Researcher: The target is an FMN-dependent NADH:quinone oxidoreductase from Pseudomonadota. The site spans helical surface, a strand and nearby loops, and the binder is a nanobody.

Target sequence: MKTLAIDSSMMGQHSVSRQLMRYFIERDQSEIKYRNLVEENPAHLSLEFIEKNTIDNSMIDETTYQINLSKIYLNEFLEAERLVIAAPMYNFSIPSVLKAWIDRIMIAGKTFKYTEQGPIGLAGEKKVYIISTRGGEYEILPSLKAMDHQENYLVTVFNFLGIHDIRFIRAEGVNRGKDKKLAAINQAYQQIDKIVSMEWEYPGSFSNQGRGDHSNLKSDSQKSCMSCC

Starting nanobody: DVQLVESGGGLVQAGGSLRLSCAASGFTDEVLAVYWGRQAPGKGREWVSFIVSRKGSTAYASSVKGRFTISRDNAKNTLYLQMNNLKPEDTALYYCAKRTEEGGTIRNSWGQGTQVTVSS

Computed backbone of the complex, before any changes:
């Protein structure tokens, strides 16, 4: 199973969302493509990153980096069968670097298209798990839930892309004292334990080193199974 | 994968004990976790036990919990699996593995394995 893990946490080792993402990647047995968006620093959306159809040798430095980053993000998103996204709430919404990642994957003709009946998503069947963390508590009352522009925005984005299997691993109240923080983290750990793959996926994180009779070490293009090999 | 060498397998009677060893260079900071797995004849690979590198937390498959103990000696760069009260269904080729991050890819790598055979 091809897994893409997107970490948008800005607080480093003190971030609850990063701690929960680390718990996942350490225990999941699948091969994971991991993206730390803070370190990769996708830029704010710009016409030069959208309208560039070619990269030439005169386009060195930051522009070339950002164009290549867009290609990587889009390709990894299209190939993924499972997404695990660490999304702390910042100012009632998603982190700005996560918004920048979203801007790179919402591409007409690639992840959605317009039709006479309106837009339809092209992202294919995917499972999305959102590690949703917040200092306060937003699920306890409808009026507080209405202020949650983080989860509601992510649902809107993925639904637009044709993805409807969206699940939340929540840790709320992480700024409401150490006992509440610990309880929220432990409950989230239990939810992560339900989604980790405990099967050893194909014999080869290193199986492409050609050990014995692995005839399926030839190109994956013959199988169309993104999680095989 | 040539960096992981298992030893300590063999033939043992049911109820007996074995200790497996895995010598590895590079139980280092890029190693997220270290594992023992096994493959019985005619079956797929399954995980047995692991240690998370940073916290030293351990976990066990339900089939071996209470009978097997994973440990690590950082000074010797060696991972161990103490197997007690062995049963015939524990008969398998046992692999050690490390889970690493390289260039944004997180994956496992395995050793060649050591055979454990438990006679009834």

Modeller: Every structure and binding outcome here is a computational prediction, with no assay behind it. Numbering runs sequentially along each chain, without an antibody scheme. The site takes in much of target Arg22 to Glu40, plus a loop around Trp200. Each trial changes the incumbent, the best design so far.

Researcher: What happens with V52Y in CDR2 and R99H in CDR3?

Modeller: Predicted binding is far weaker. In the starting design, binder Val52 rests against target Glu26, while Arg99 hydrogen-bonds to the backbone of target Ile25, Asp28 and Ser30 and lies against Gln29. The variant cannot be placed reliably. Histidine probably lacks arginine's reach, though either swap could be responsible.

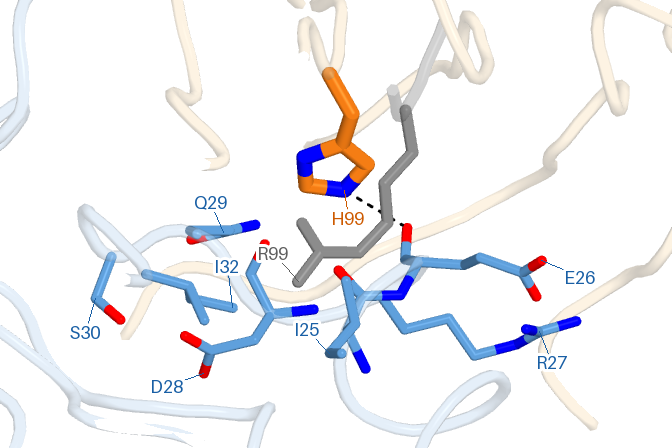
R99H near target Ile25 to Ser30, with the old side chain gray, the new one orange and target residues blue. Only one of the repeated predictions is pictured each time, with dashes for its possible hydrogen bonds; the description keeps to bonds found in a majority of the models.

Researcher: And F50N in CDR2 with R99T?

Modeller: That pair comes out far behind in the prediction. Binder Phe50 had lain against target Arg27, and no dependable arrangement emerges for the variant. Asparagine offers less nonpolar surface, and threonine seems too short for Arg99's backbone bonds, but their effects cannot be separated.

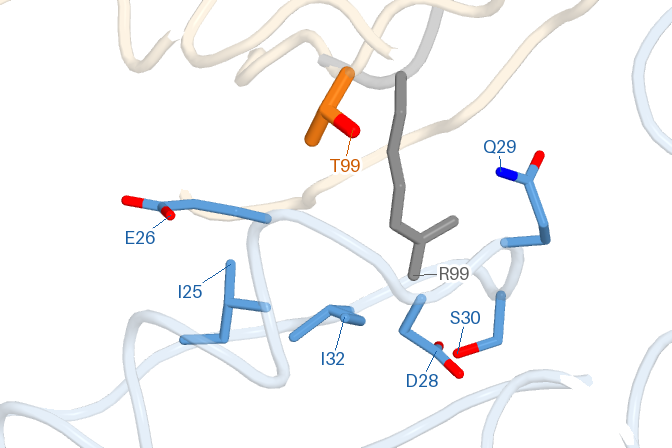
R99T with target Ile25, Asp28, Gln29 and Ser30.

Researcher: What does A33S do in CDR1?

Modeller: Predicted binding is about the same, so the starting design stays. Binder Ala33 only grazes target Glu26, whereas serine's hydroxyl hydrogen-bonds to that residue's backbone. The binder shifts, and its Arg54 gains a salt bridge to the same glutamate. These polar contacts may only repay the cost of shedding water.

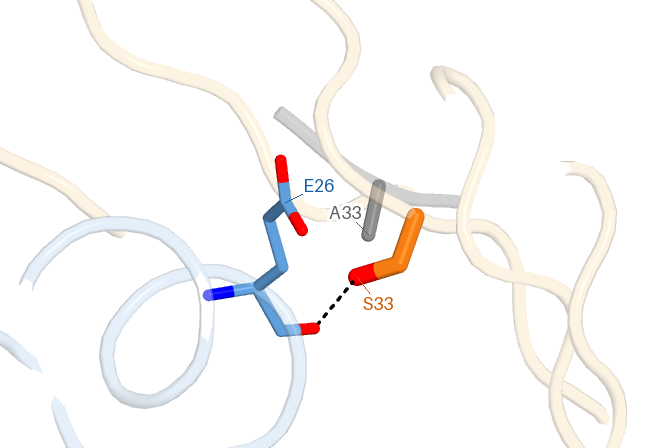
A33S beside target Glu26.

Researcher: How about F50Y with R99Y?

Modeller: Together they are predicted to impair binding severely. There is no trustworthy structure from which to read new contacts. Tyrosine adds just a hydroxyl to binder Phe50, but at 99 it replaces a charged group rich in hydrogen-bond donors. That makes R99Y the likelier cause, without proving it.

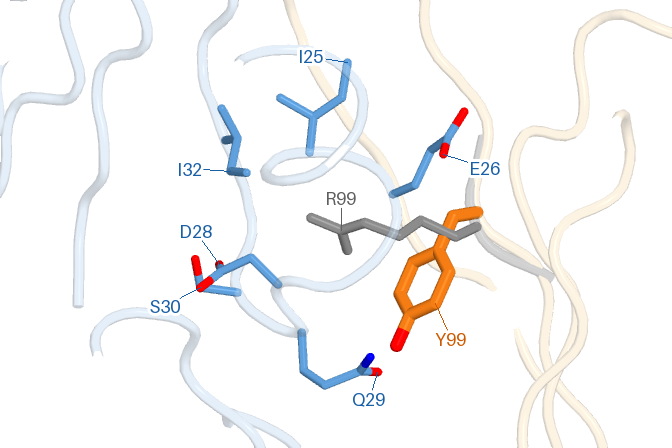
R99Y laid onto the earlier design's pose, with target Ile25, Asp28, Gln29 and Ser30.

Researcher: What about I106M alone, in CDR3?

Modeller: Predicted binding is much weaker. Like isoleucine, methionine nestles against target Ile25, Ile32 and Tyr34 and pairs its backbone with Ile32. The shifted binder even gains a hydrogen bond from its Gly103 backbone to target Lys33. The contacts don't explain the loss; perhaps branched isoleucine fits this hydrophobic patch better than a flexible chain.

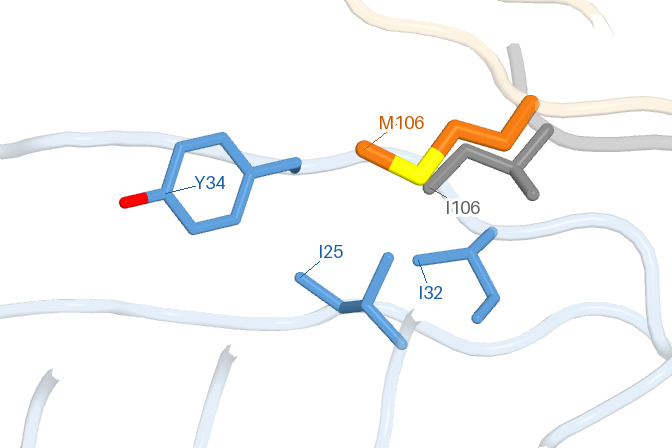
I106M among target Ile25, Ile32 and Tyr34.

Researcher: How do N108L and S109W, in the same loop, fare?

Modeller: They come out far behind in the prediction. Binder Asn108 hydrogen-bonds to target Gln29, which leucine can only lean against. Binder Ser109 had no lasting partner, and tryptophan there reaches target Gln209. As the binder moves, its Phe50 meets target Glu26, but its Tyr35 loses hold of target Gln29. Depriving that glutamine of polar partners may outweigh the added packing.

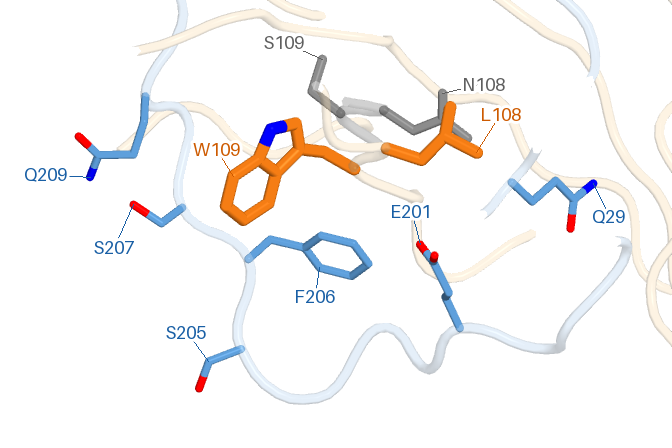
N108L and S109W with target Gln29, Gln209 and nearby residues.

Researcher: What about E101L and G104H, also in CDR3?

Modeller: Predicted binding is stronger, and this becomes the incumbent. Binder Glu101 hardly reached target Tyr34, whereas leucine packs against it. Binder His104 keeps glycine's backbone pairing with that tyrosine, adds hydrogen bonds to target Arg35 and Glu40, and rests along Arg35. Both the nonpolar contact and the polar ring plausibly help, though neither is tested alone.

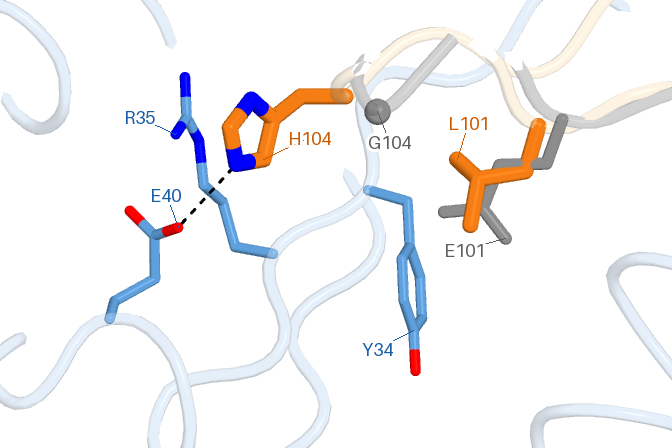
G104H and E101L with target Tyr34, Arg35 and Glu40.

Researcher: And V34D in CDR1?

Modeller: It comes out ahead in the prediction and is carried forward. Neither valine nor aspartate at binder position 34 makes a persistent contact with the target. The binder settles differently, so an indirect effect on loop shape is possible, but the contacts offer no explanation.

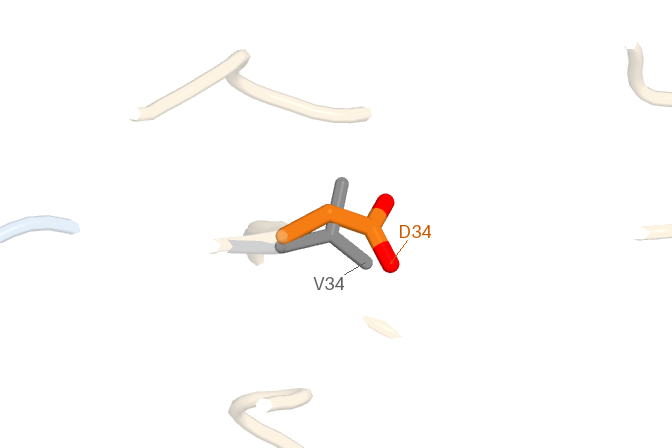
V34D, with the old binder laid onto the new pose and no target residue close enough to draw.

Researcher: What follows from K55D in CDR2 and R107Y in CDR3?

Modeller: The pair is predicted to improve binding, and both swaps join the incumbent. Binder Lys55 only brushed target Gln19, and aspartate has no stable contact. Binder Arg107 gives up its salt bridge and packing with target Glu31, which tyrosine scarcely meets. After a shift, binder Arg54 forms a salt bridge with target Glu26 but also nears the like-charged Arg27. This mixed exchange doesn't clearly account for the gain.

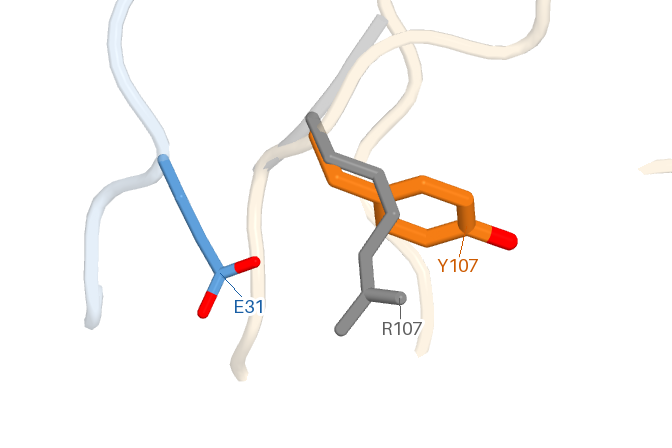
R107Y beside target Glu31.

Researcher: How about A59I in CDR2 with T105Y in CDR3?

Modeller: Predicted binding is weaker. In the incumbent, binder Ala59 tucks against target Trp200 and Tyr202; isoleucine loses both, perhaps because it is too bulky. Binder Thr105 touches target Glu31 and hydrogen-bonds to Lys33, while tyrosine merely lies against that lysine. Either loss could matter, even though binder Tyr107 now reaches target Glu31.

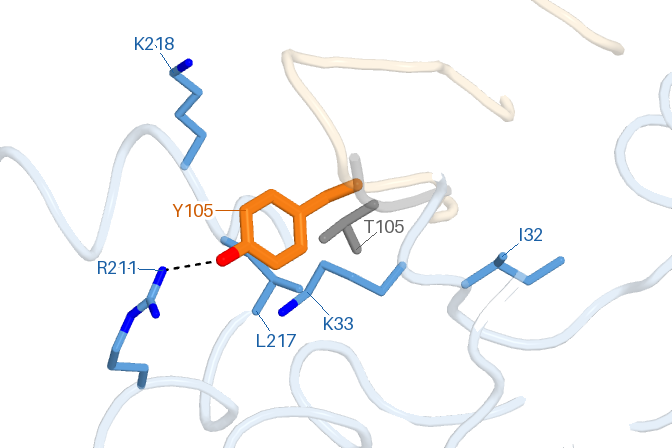
T105Y near target Ile32, Lys33 and Arg211, with the old binder laid onto the new pose.

Researcher: What do R99W and L101I do?

Modeller: They are predicted to impair binding greatly. Binder Arg99 had been bonding to the backbone of target Ile25, Asp28, Gln29 and Ser30, with binder Leu101 against target Tyr34. The variant has no credible placement. Every replacement of Arg99 has ended this way, which suggests an anchoring role, although each came with another swap.

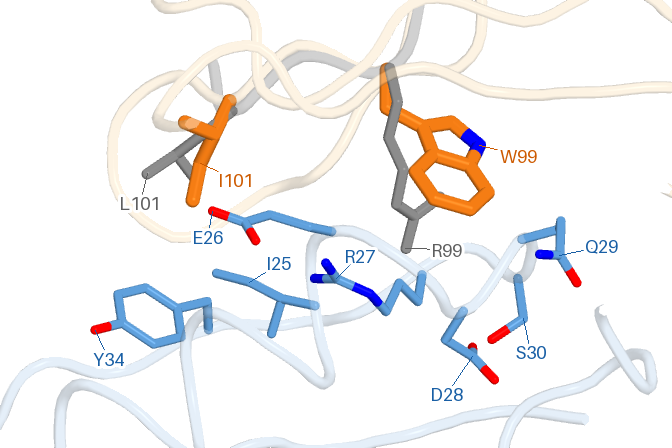
R99W and L101I laid onto the earlier design's pose, with target Ile25 to Ser30 and Tyr34.

Researcher: And Y35M in CDR1 with N108T?

Modeller: This variant comes out far behind in the prediction. Methionine keeps binder Tyr35's contact with target Trp200, but loses its hydrogen bond to the target's Glu26 backbone and its packing against Gln29. Binder Asn108 had bonded to target Gln29's backbone, and threonine hardly reaches that residue. New contacts elsewhere, including binder Ser57 with target Arg27, apparently cannot compensate.

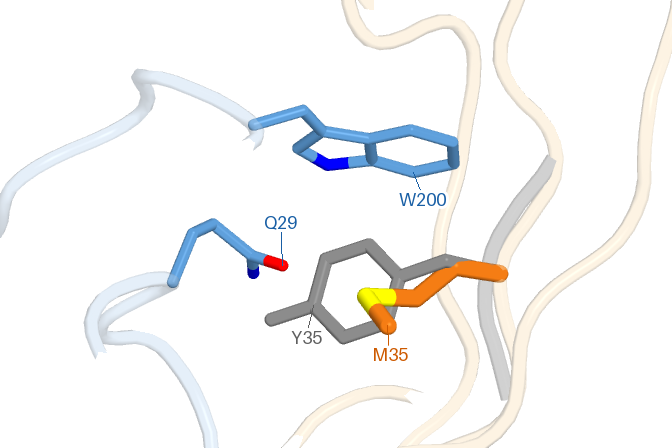
Y35M near target Gln29 and Trp200, with the old binder laid onto the new pose.

Researcher: What happens with E30R in CDR1 and H104Y?

Modeller: Predicted binding is weaker than the incumbent's. Binder Glu30 forms a salt bridge with target Arg22, and reversing its charge removes the contact. Tyrosine at binder 104 retains the backbone pairing with target Tyr34 and the packing against Arg35, but loses histidine's hydrogen bonds to Arg35 and Glu40. Both swaps remove polar interactions, so either may contribute.

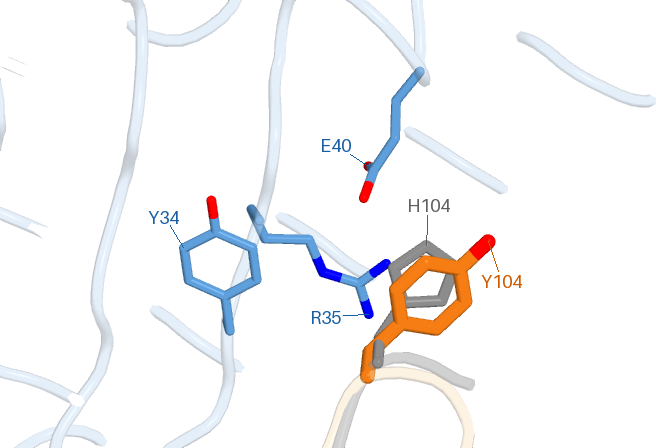
H104Y with target Tyr34, Arg35 and Glu40.

Researcher: How do L101V and T105L fare?

Modeller: They come out behind in the prediction. Valine, shorter than binder Leu101, no longer holds against target Tyr34. Leucine at binder 105 touches target Lys33 and Arg211, but gives up threonine's Glu31 contact and has no hydroxyl to bond with Lys33. Lost reach, lost polarity or both could explain it.

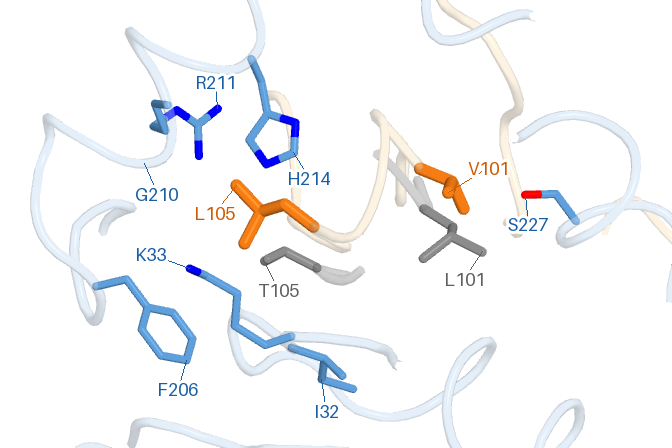
T105L and L101V near target Ile32, Lys33 and Arg211, with the old binder laid onto the new pose.

Researcher: What about Y35H with A59K?

Modeller: Predicted binding is far weaker. Binder His35 still meets target Trp200 and hydrogen-bonds to Gln29, but tyrosine's bond to the target's Glu26 backbone is gone. Binder Lys59 contacts target Met198 in place of Trp200 and Tyr202. The binder shifts, gaining some packing while its Leu32 leaves target Ile25 and its His104 loses the bond to target Arg35. The cost may therefore be spread across the interface.

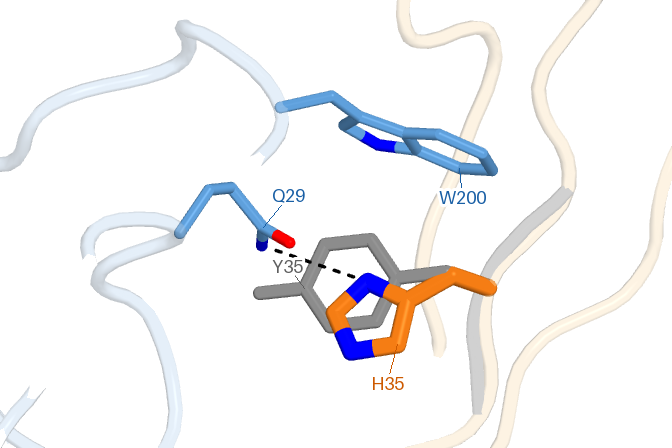
Y35H near target Gln29 and Trp200, with the old binder laid onto the new pose.

Researcher: And H104Y with I106N?

Modeller: That combination is predicted to impair binding sharply. Asparagine loses binder Ile106's packing against target Ile25, Ile32 and Tyr34, along with its backbone bond. Binder Tyr104 touches target Glu31 instead of histidine's partners, so its backbone pairing goes too. H104Y kept that pairing when combined with E30R, which suggests that a polar residue on the hydrophobic patch unseats the loop.

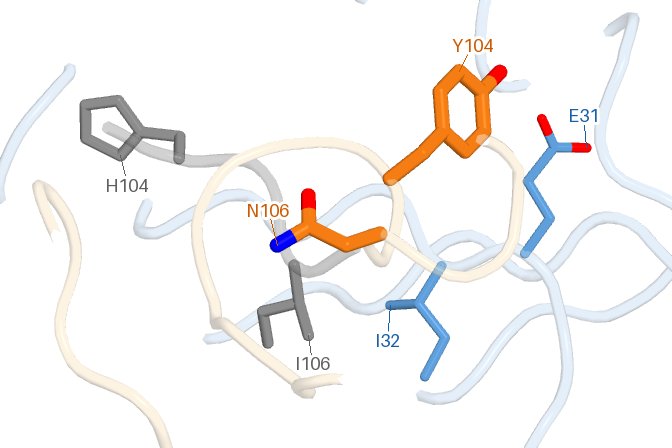
H104Y and I106N near target Glu31 and Ile32, with the old binder laid onto the new pose.

Researcher: Which design is best overall?

Modeller: The one carrying V34D, K55D, E101L, G104H and R107Y. Its predicted binding is far stronger than the starting design's, and its interface is modelled with confidence.

Its sequence is: DVQLVESGGGLVQAGGSLRLSCAASGFTDEVLADYWGRQAPGKGREWVSFIVSRDGSTAYASSVKGRFTISRDNAKNTLYLQMNNLKPEDTALYYCAKRTLEGHTIYNSWGQGTQVTVSS

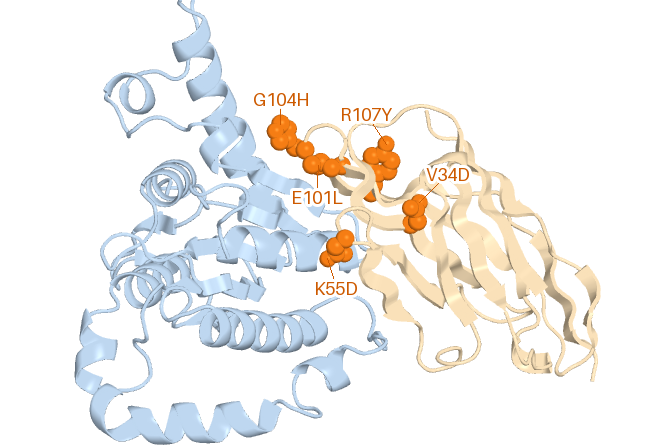
The whole final complex, with the target pale blue, the binder pale orange and side chains that differ from the start as orange spheres.

Researcher: What does this target want from a binder?

Modeller: The predictions favor a CDR3 that pairs its backbone with target Ile32 and Tyr34. Along that binder loop, they favor arginine at 99 to bond with the target's backbone, leucine's nonpolar reach at 101, hydrogen-bonding histidine and threonine at 104 and 105, branched isoleucine at 106, and asparagine at 108 facing target Gln29.

Elsewhere, they favor binder Tyr35 spanning target Glu26, Gln29 and Trp200, aromatic Phe50 and small Ala59 against the target's Trp200 and Tyr202, and an acid at binder 30 opposite target Arg22. Binder Asp34, and Asp55 together with Tyr107, are preferred for reasons the contacts leave unclear.

Most of these preferences rest on paired swaps, so individual roles remain inferences. The predictions argue against replacing binder Arg99 or Tyr35, enlarging Ala59, or trading the hydrogen bonds at 104, 105 and 108 for bulk. At 106, they disfavor even methionine, which keeps the same contacts.